# Mutating a minibinder against a Flavobacteriaceae DUF306 protein

The surface this binder covered on its target, a DUF306 domain-containing protein from Flavobacteriaceae, was mostly β-sheet, with an exposed edge strand and several acidic side chains nearby. The 78-residue starting design paired its second strand with that edge and laid its second helix across the sheet. All structures and binding effects here were computed, not measured.

Target sequence: MKNLPLLFCAFLLFVSCSQENETENPVVNLQIDAREFETLSGIWNLEKVETLNSGNTSTPPSSVTIDFSLEDDSEISYVLNGNSTCNQYGGQLLSLKENSISFEQLYSTDMSCSDELNAFEGEYFSALFDTEEYKIEEGRLRLYSENKVLTFFR

Starting binder: MKKYYEFEDDNGSKLRIEQNGNFITVRFKSLEELRQQKALVKKVKKAAEEEGDKKLVKQLKMILKLLEQFEEKLEEKQ

Folding the sequences together gives this model.
């Protein structure tokens, strides 16, 4: 038992937390190229989600954004934040080098909206979470997962 | 594989965090609940700092930032 007096009525999982987080062994801060981050940095607005195997596209029914920034808190972090229709989300980059990008952990609020907004949000997060490559061309950012492409403009 | 974490203070306020792989969500139904959850996250983060649990501190710090950003967004719509 730990000294967490505020957590008292239920004795939940805090004491057991995170042991499986041994982690990743991120190949270090060397996984993020600072010059590539400068080109990625800033606010991007989602234009569409494309599904490669069908050719279908979906456009966001409301503003969806991704904002890449550098946080210099107690240590330097390469982070993202944004809107996902009716929720806010954020996370940290794990890698960014050449045309490769990946995220360490994504966090989101989970408020419910209309079925249409919720469905688009789910499609967006699924594509975002599975992203493994990126390209910036002609003022557009594209994030690629195996079957989906997210296209942003600024 | 989903994991659930629940925090409760002496006033009965609850914060429930759901983790599904690398995706963590926090649910609330109103600005008042968000503010209660924000206060609770601060208390739990402080306790985690005193316990030396750096991984939990990192997670709670990100959750706190997210709640603060969403609170700001809701207040601007006011």
């Amino acid at each position: 038992m730990k000294n967490l007096p505020l957590l008292f009525c239920a004795f939940l999982l805090f004491v057991s937390c995170s042991q499986e987080n041994e982690t990743e062994n991120p190949v270090v801060n060397l996984q993020i190229d600072a010059r590539e981050f400068e080109t990625l940095s800033g606010i991007w607005n989602l234009e569409k989600v494309e599904t490669l195997n069908s050719g279908n596209t979906s456009t966001p029914p409301s503003s969806v954004t991704i904002d890449f920034s550098l946080e210099d808190d107690s240590e330097i972090s390469y982070v993202l934040n944004g809107n996902s229709t009716c929720n806010q989300y954020g996370g940290q980059l794990l890698s960014l080098k050449e045309n490769s990008i990946s995220f360490e952990q994504l966090y989101s609020t989970d408020m419910s909206c209309s079925d249409e907004l919720n469905a688009f949000e789910g499609e967006y997060f699924s594509a975002l979470f599975d992203t493994e490559e990126y390209k910036i061309e002609e003022g557009r950012l594209r994030l690629y997962s195996e079957n989906k492409v997210l296209t942003f403009f600024r | 594989m989903k994991k659930y974490y629940e925090f409760e203070d002496d006033n009965g306020s609850k914060l429930r965090i759901e983790q599904n792989g690398n995706f963590i969500t926090v649910r609330f139904k109103s600005l008042e609940e968000l503010r209660q959850q924000k206060a609770l996250v601060k208390k739990v983060k402080k306790a985690a700092e005193e316990e030396g649990d750096k991984k939990l501190v990192k997670q709670l710090k990100m959750i706190l930032k997210l709640l603060e950003q969403f609170e700001e967004k809701l207040e601007e719509k006011q």

Each round mutated the baseline, meaning the best design up to that point.

## Round 1: F70Q

Binder Phe70, in the second helix, rested against target Asn87, Gln88, Thr109 and Met111. When F70Q was introduced, predicted binding improved greatly, and the variant became the baseline.

The pose shifted, and Gln70 hydrogen-bonded to the backbone of target Cys86 and Gln88 while still touching Thr109 and Met111. An amide probably suited this largely polar patch because it could satisfy groups that a phenyl ring only covered.

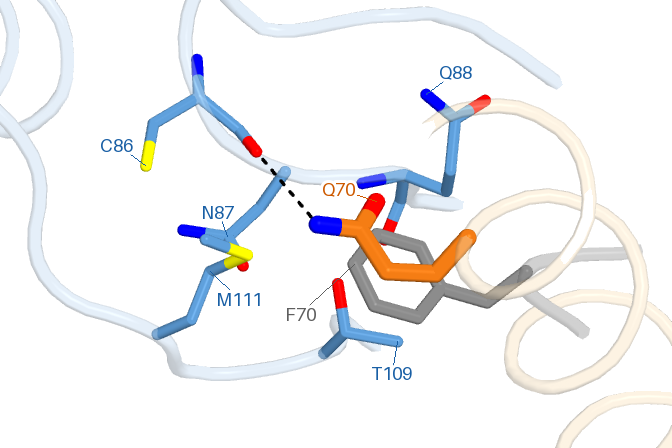
F70Q, with the old side chain gray, the new one orange, and target Cys86, Gln88, Thr109 and Met111 blue. In every panel, a dashed line is a polar contact in that particular model; only those that persist from model to model count as bonds in the text.

## Round 2: Q19E and Q69R

Binder Gln19, in the first strand, had no consistent partner, while helical Gln69 hydrogen-bonded to target Asn81 and touched Gln88. Basically, the pair pushed predicted binding nowhere, and the baseline stayed.

In a shifted pose, Glu19 grazed target Gln105, and Arg69 hydrogen-bonded to Asn81, Gln88 and the Gly82 backbone. Binder Gln70 lost its bond to the target Gln88 backbone, so the gains may have been traded away.

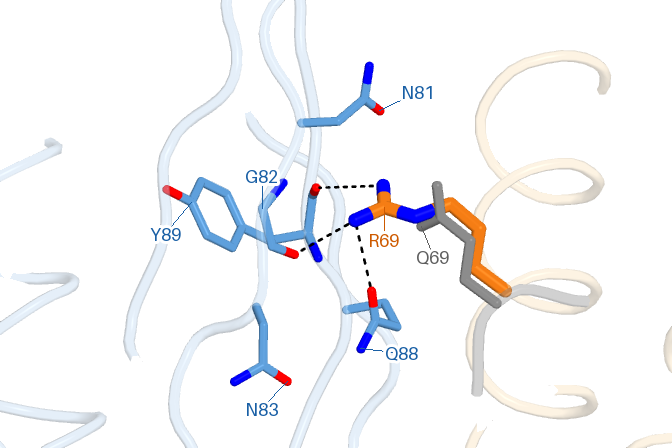
Q69R beside target Asn81, Gly82 and Gln88.

## Round 3: M62S and I63L

Binder Met62 and Ile63, neighbors in the helix, both leaned on target Tyr107, and Met62 also covered Gly90 and Gly91. Built from the baseline, this variant was predicted to be a far weaker binder and was dropped.

Ser62 reached only Tyr107, and Leu63 made no lasting contact. Thinner hydrophobic cover around the tyrosine was a likely cause, though neither mutation was tested alone.

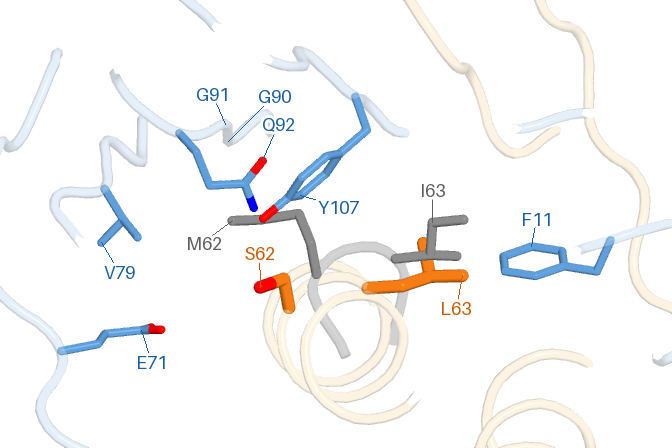
M62S and I63L near target Gly90, Gly91 and Tyr107.

## Round 4: N22G and Q69N

Binder Asn22, in the loop before the second strand, bonded through its backbone to target Gln105 and Leu106 and touched Phe129. Binder Gln69 still met target Asn81 and Gln88. With these mutations, the modelled interaction was reinforced, and both were carried forward.

Gly22 kept only the Gln105 bond, and Asn69 only the Gln88 contact. However, the pose shifted, adding a backbone bond from binder Phe28 to target Asp110 and a salt bridge from binder Lys58 to target Glu104. Glycine's flexibility may have let the strand settle, but the credit belonged to the pair.

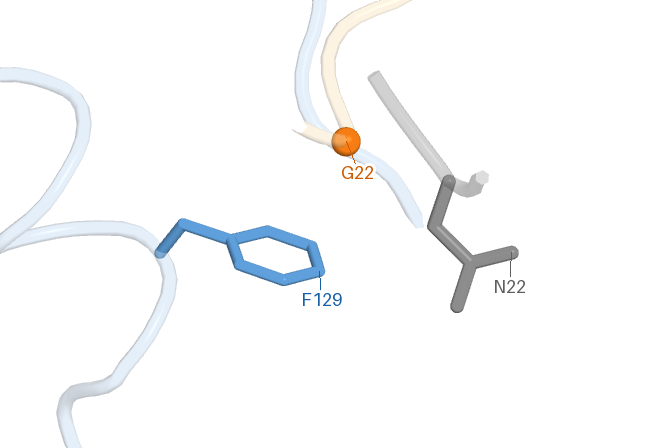
N22G near target Phe129, with the old binder laid onto the new pose.

## Round 5: V26N and F28W

In the binder's second strand, Val26 paired with the backbone of target Ser108 and Asp110, while Phe28 bonded to Asp110 and lay against Thr109 and Met111. On assessment, predicted binding fell far below the baseline, and the variant was discarded.

It could not be placed reliably on the target, leaving no new contacts to interpret. Asparagine's poor fit to β-strands or tryptophan's bulk may have disrupted the pairing.

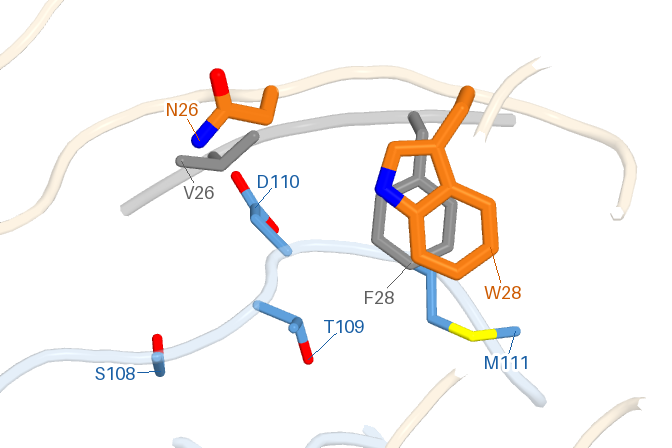
V26N and F28W laid onto the earlier design's pose, beside target Ser108 through Met111.

## Round 6: D53H and L67F

Binder Asp53 sat in a loop without a regular partner, and helical Leu67 just brushed target Thr109. Once both mutations were in, predicted binding weakened sharply, so neither was kept.

His53 met target Phe11, and Phe67 pressed on Thr109. The pose moved, costing binder Phe28 its bond to target Asp110 and binder Gln70 its contact with Met111. The new contacts may have come at the expense of the main interface.

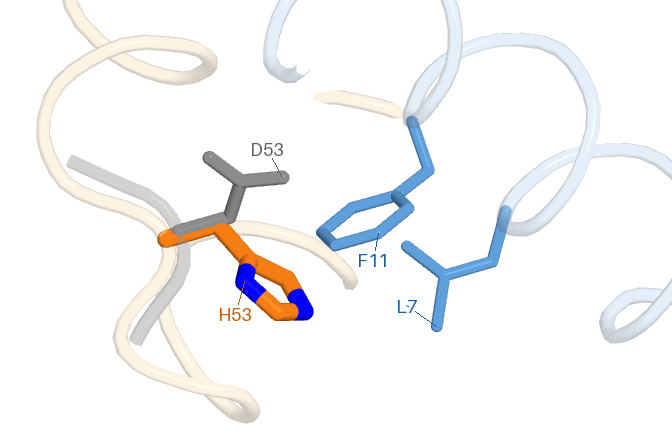
D53H near target Leu7 and Phe11, with the old binder laid onto the new pose.

## Round 7: N20K and Q59D

Binder Asn20, in the first strand, scarcely reached target Asp110, and helical Gln59 rested on Tyr107. Basically, the pair pushed predicted binding upward and gave a new baseline.

Lys20 formed a salt bridge with Asp110, while binder Arg27 lost its own. Asp59 stayed against Tyr107 and added a hydrogen bond, plausibly helpful because a carboxylate is a good acceptor for a tyrosine hydroxyl. Either mutation could have contributed.

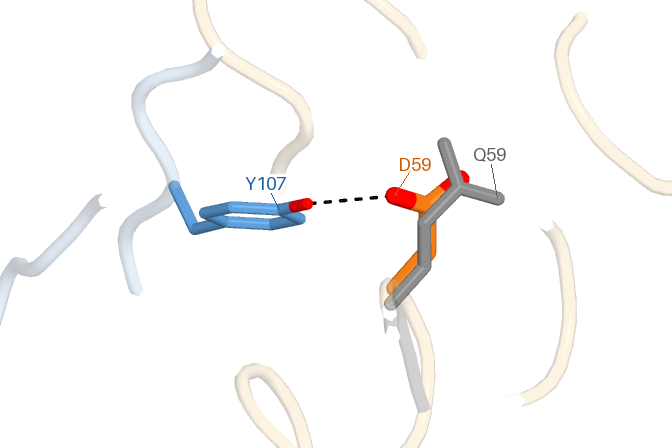
Q59D beside target Tyr107.

## Round 8: L66A

Binder Leu66 reached from the helix to target Gln88, Tyr89, Tyr107 and Ser108. The L66A variant was predicted to be neither stronger nor weaker than the baseline, which stayed.

Ala66 only skimmed target Gln88 and Thr109, but binder Met62 and Leu67 picked up contacts with Gln92 and Thr109, respectively. These neighbors apparently compensated for the missing bulk.

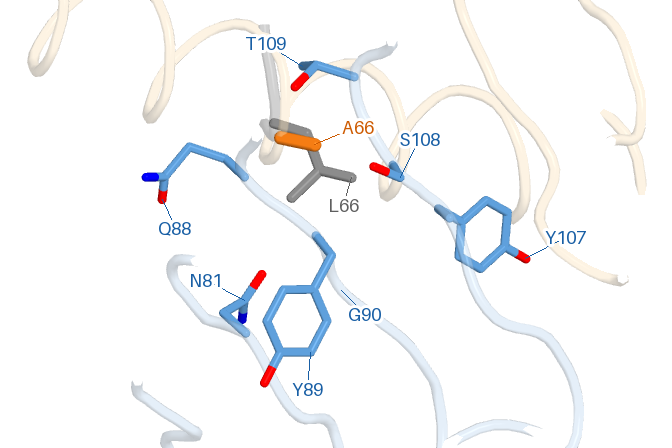
L66A over target Gln88, Tyr89, Tyr107 and Ser108.

## Round 9: E18R and N69Y

Binder Glu18, in the first strand, sat near the like-charged target Asp110, and helical Asn69 touched Gln88. The computed interaction was undisturbed by these mutations, and neither was adopted.

Arg18 made a salt bridge with Asp110, and Tyr69 lay against target Asn81 and Gln88. Lost hydrogen bonds from binder Phe28 and Gln70 may have offset the better charge match.

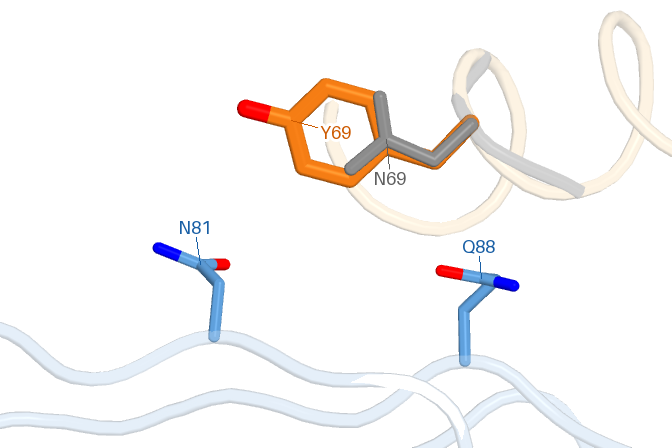
N69Y beside target Asn81 and Gln88.

## Round 10: M62F and L66A

Binder Met62 covered target Gly90, Gly91 and Tyr107, and Leu66, a helical turn away, met Gln88, Tyr89, Tyr107 and Ser108. When assessed, the double mutant matched the baseline in predicted binding and was set aside.

Phe62 spanned target Val79, Gly91, Gln92 and Tyr107, while Ala66 made only glancing contacts. Since L66A alone had been neutral, the ring seemed to add little.

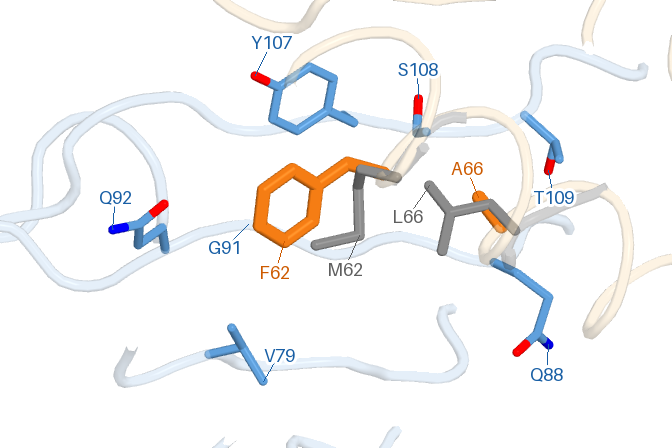
M62F and L66A near target Val79, Gln88, Gly91 and Tyr107.

## Round 11: M62F

Here binder Met62, over target Gly90, Gly91 and Tyr107, was replaced on its own. With M62F introduced, predicted binding stayed about the same, and the baseline held.

Phe62 gained target Val79 and gave up Gly90, which looked like an even exchange of nonpolar contact.

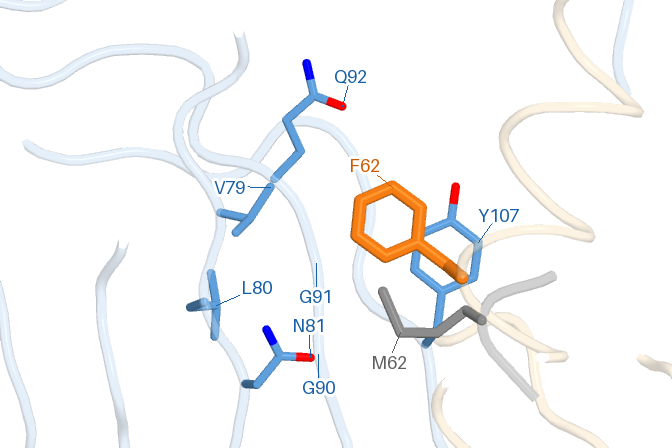
M62F near target Val79, Gly90, Gly91 and Tyr107.

## Round 12: F28Y and L66M

Binder Phe28 touched target Thr109 and Met111 and bonded to Asp110, while Leu66 lay across Gln88, Tyr89, Tyr107 and Ser108. Basically, the pair pushed predicted binding downward and was rejected.

Tyr28 kept the side-chain contacts but lost the backbone bond, and Met66 traded Gln88 for Thr109. Binder Gln70 also lost its bond to the target Gln88 backbone. The added hydroxyl or the longer methionine may have unsettled this end of the interface.

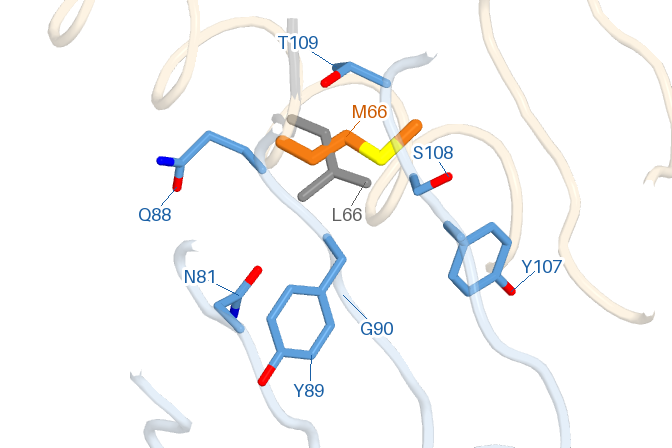
L66M over target Gln88, Tyr89, Tyr107 and Thr109.

## Round 13: K58R

Binder Lys58, early in the second helix, touched target Gln92 and formed a salt bridge with Glu104. Made from the baseline, the K58R variant was predicted to bind equally well and was not retained.

Arg58 preserved the bridge without the Gln92 contact, suggesting that either positive side chain would serve.

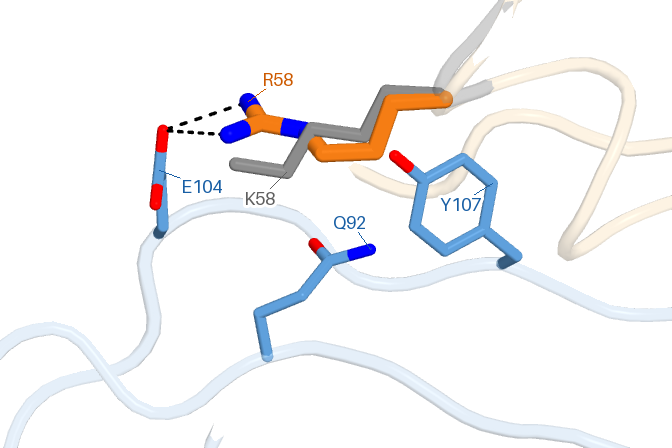
K58R near target Gln92 and Glu104, with the old binder laid onto the new pose.

## Round 14: V57T and M62F

In the binder helix, Val57 had no stable target contact, and Met62 sat on Gly90, Gly91 and Tyr107. These mutations left the modelled interaction undisturbed and the baseline in place.

Thr57 found no partner either, and Phe62 again met target Val79, Gly91 and Tyr107. Binder position 57 appeared to be a bystander.

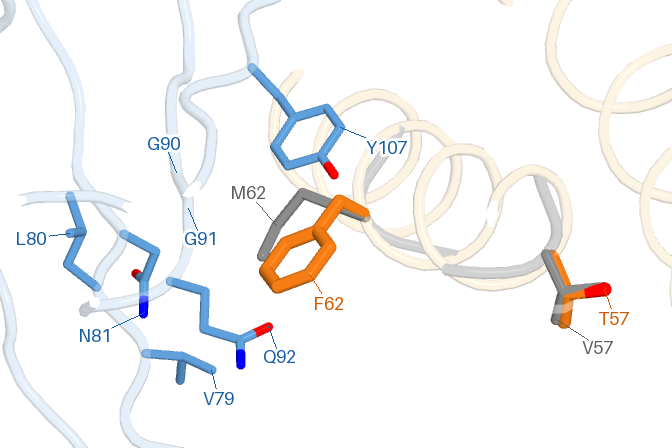
V57T and M62F, with target Val79, Gly91 and Tyr107.

## Round 15: R27D and Q70N

Binder Arg27, in the second strand, rested against target Asp110. Binder Gln70 hydrogen-bonded to target Thr109 and the Gln88 backbone and touched Met111. On evaluation, the variant underperformed the baseline in predicted binding and was dropped.

Asn70 still touched Gln88 and Thr109 but lost the hydrogen bonds and Met111, probably because it was shorter. Asp27 placed a negative charge against target Asp110, which could also have hurt.

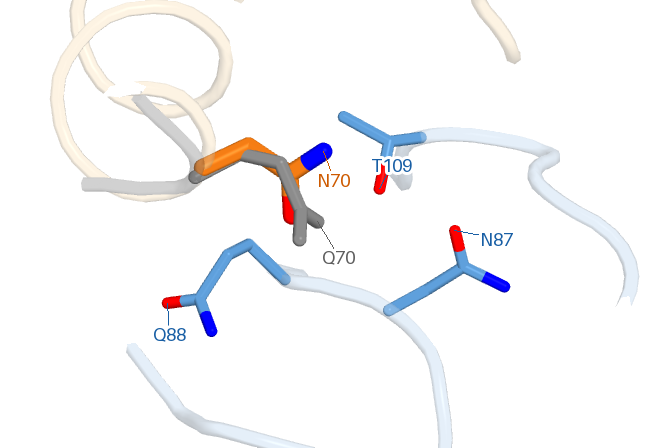
Q70N near target Asn87, Gln88 and Thr109, with the old binder laid onto the new pose.

## Round 16: M62Q and K65R

Binder Met62 contacted target Gly90, Gly91 and Tyr107, and Lys65, farther along the helix, formed a salt bridge with Glu71. After both mutations, predicted binding stayed about level, and the baseline was kept.

Arg65 maintained the bridge, and Gln62 touched only Tyr107. Losing the glycine contacts thus seemed tolerable, pointing to serine's small size or I63L as the trouble in round 3.

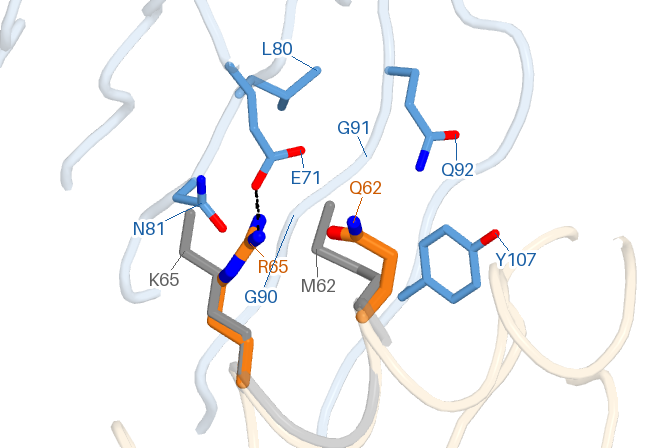
M62Q and K65R near target Glu71, Gly90, Gly91 and Tyr107.

## Round 17: F23L and F28A

On the binder's pairing strand, Phe23 nestled against target Leu106, Tyr107, Ser108 and Phe125, and Phe28 engaged Thr109 through Met111. Basically, these mutations lowered predicted binding, and neither was kept.

Leu23 retained the same partners, whereas Ala28 hardly reached Asp110 and Met111. Removing the ring at position 28 was the likelier cause, and new bonds from binder Lys29 to target Asp110 did not rescue the variant.

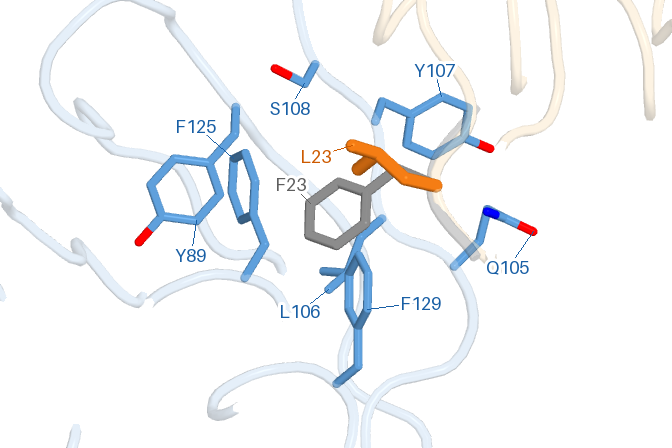
F23L near target Leu106, Tyr107, Ser108 and Phe125.

## Round 18: K73S

Binder Lys73, late in the helix, had only marginal contact with target Asn83 and Gln88. The K73S variant came out neither stronger nor weaker in prediction, so the baseline stood.

Ser73 merely grazed Gln88, consistent with a peripheral position. Binder Phe28 lost its backbone bond to target Asp110 at no evident cost.

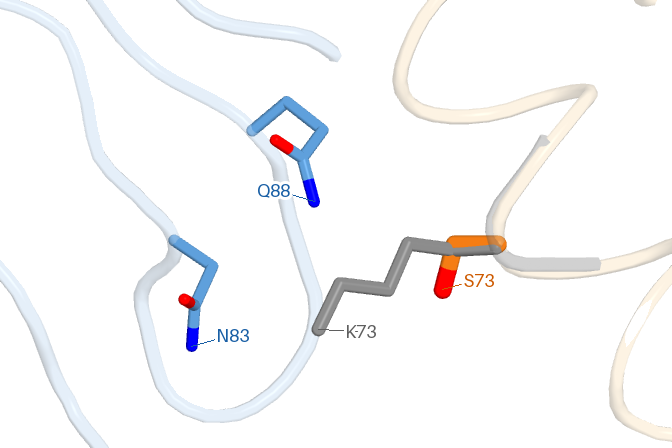
K73S beside target Asn83 and Gln88.

## Round 19: D10E and K20N

Binder Asp10 lay in a loop with no persistent target contact, and Lys20 formed its salt bridge with target Asp110. Once assessed, the variant was predicted to perform like the baseline and was not adopted.

Neither Glu10 nor Asn20 held on to the target. The bridge therefore looked dispensable, hinting that Q59D mattered more in round 7, although D10E and regained hydrogen bonds from binder Gln70 and Lys73 clouded the comparison.

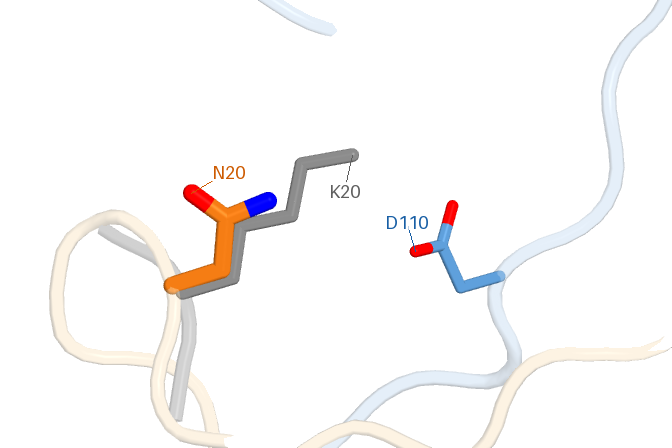
K20N beside target Asp110.

## The final design and what this target wants

The best design came from round 7 and carried N20K, N22G, Q59D, Q69N and F70Q. It was predicted to bind far better than the start, with a confidently modelled interface.

Final binder: MKKYYEFEDDNGSKLRIEQKGGFITVRFKSLEELRQQKALVKKVKKAAEEEGDKKLVKDLKMILKLLENQEEKLEEKQ

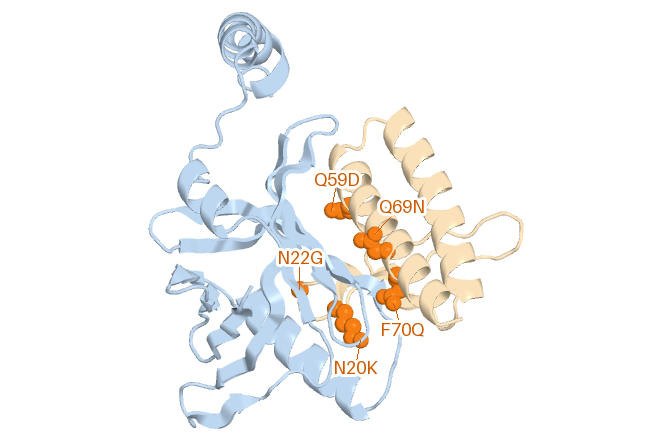
The whole final complex, with the target pale blue, the binder pale orange, and side chains that differ from the start as orange spheres.

The predictions favored a binder strand whose Ile24 and Val26 paired with the target edge from Leu106 to Asp110, flanked by a hydrophobic residue at position 23 and phenylalanine at 28. Every variant replacing Phe28 fared worse, though each carried a second mutation.

On the binder helix, the clearest preference was glutamine at 70, apparently long and polar enough to reach the target backbone at Gln88. Around target Tyr107, the favored arrangement was a hydrogen-bond acceptor at binder position 59, isoleucine at 63, and a sizeable side chain at 62, where methionine, phenylalanine and glutamine all served. Lysine or arginine at binder positions 58 and 65 matched target Glu104 and Glu71. Glycine at binder position 22 and asparagine at 69 helped as a pair, while 66 and 73 tolerated smaller residues.

From paired mutations, the predictions argued against disturbing the binder's pairing strand, shrinking 62 while reshaping 63, combining histidine at 53 with a ring at 67, or shortening Gln70 while placing an acid against target Asp110.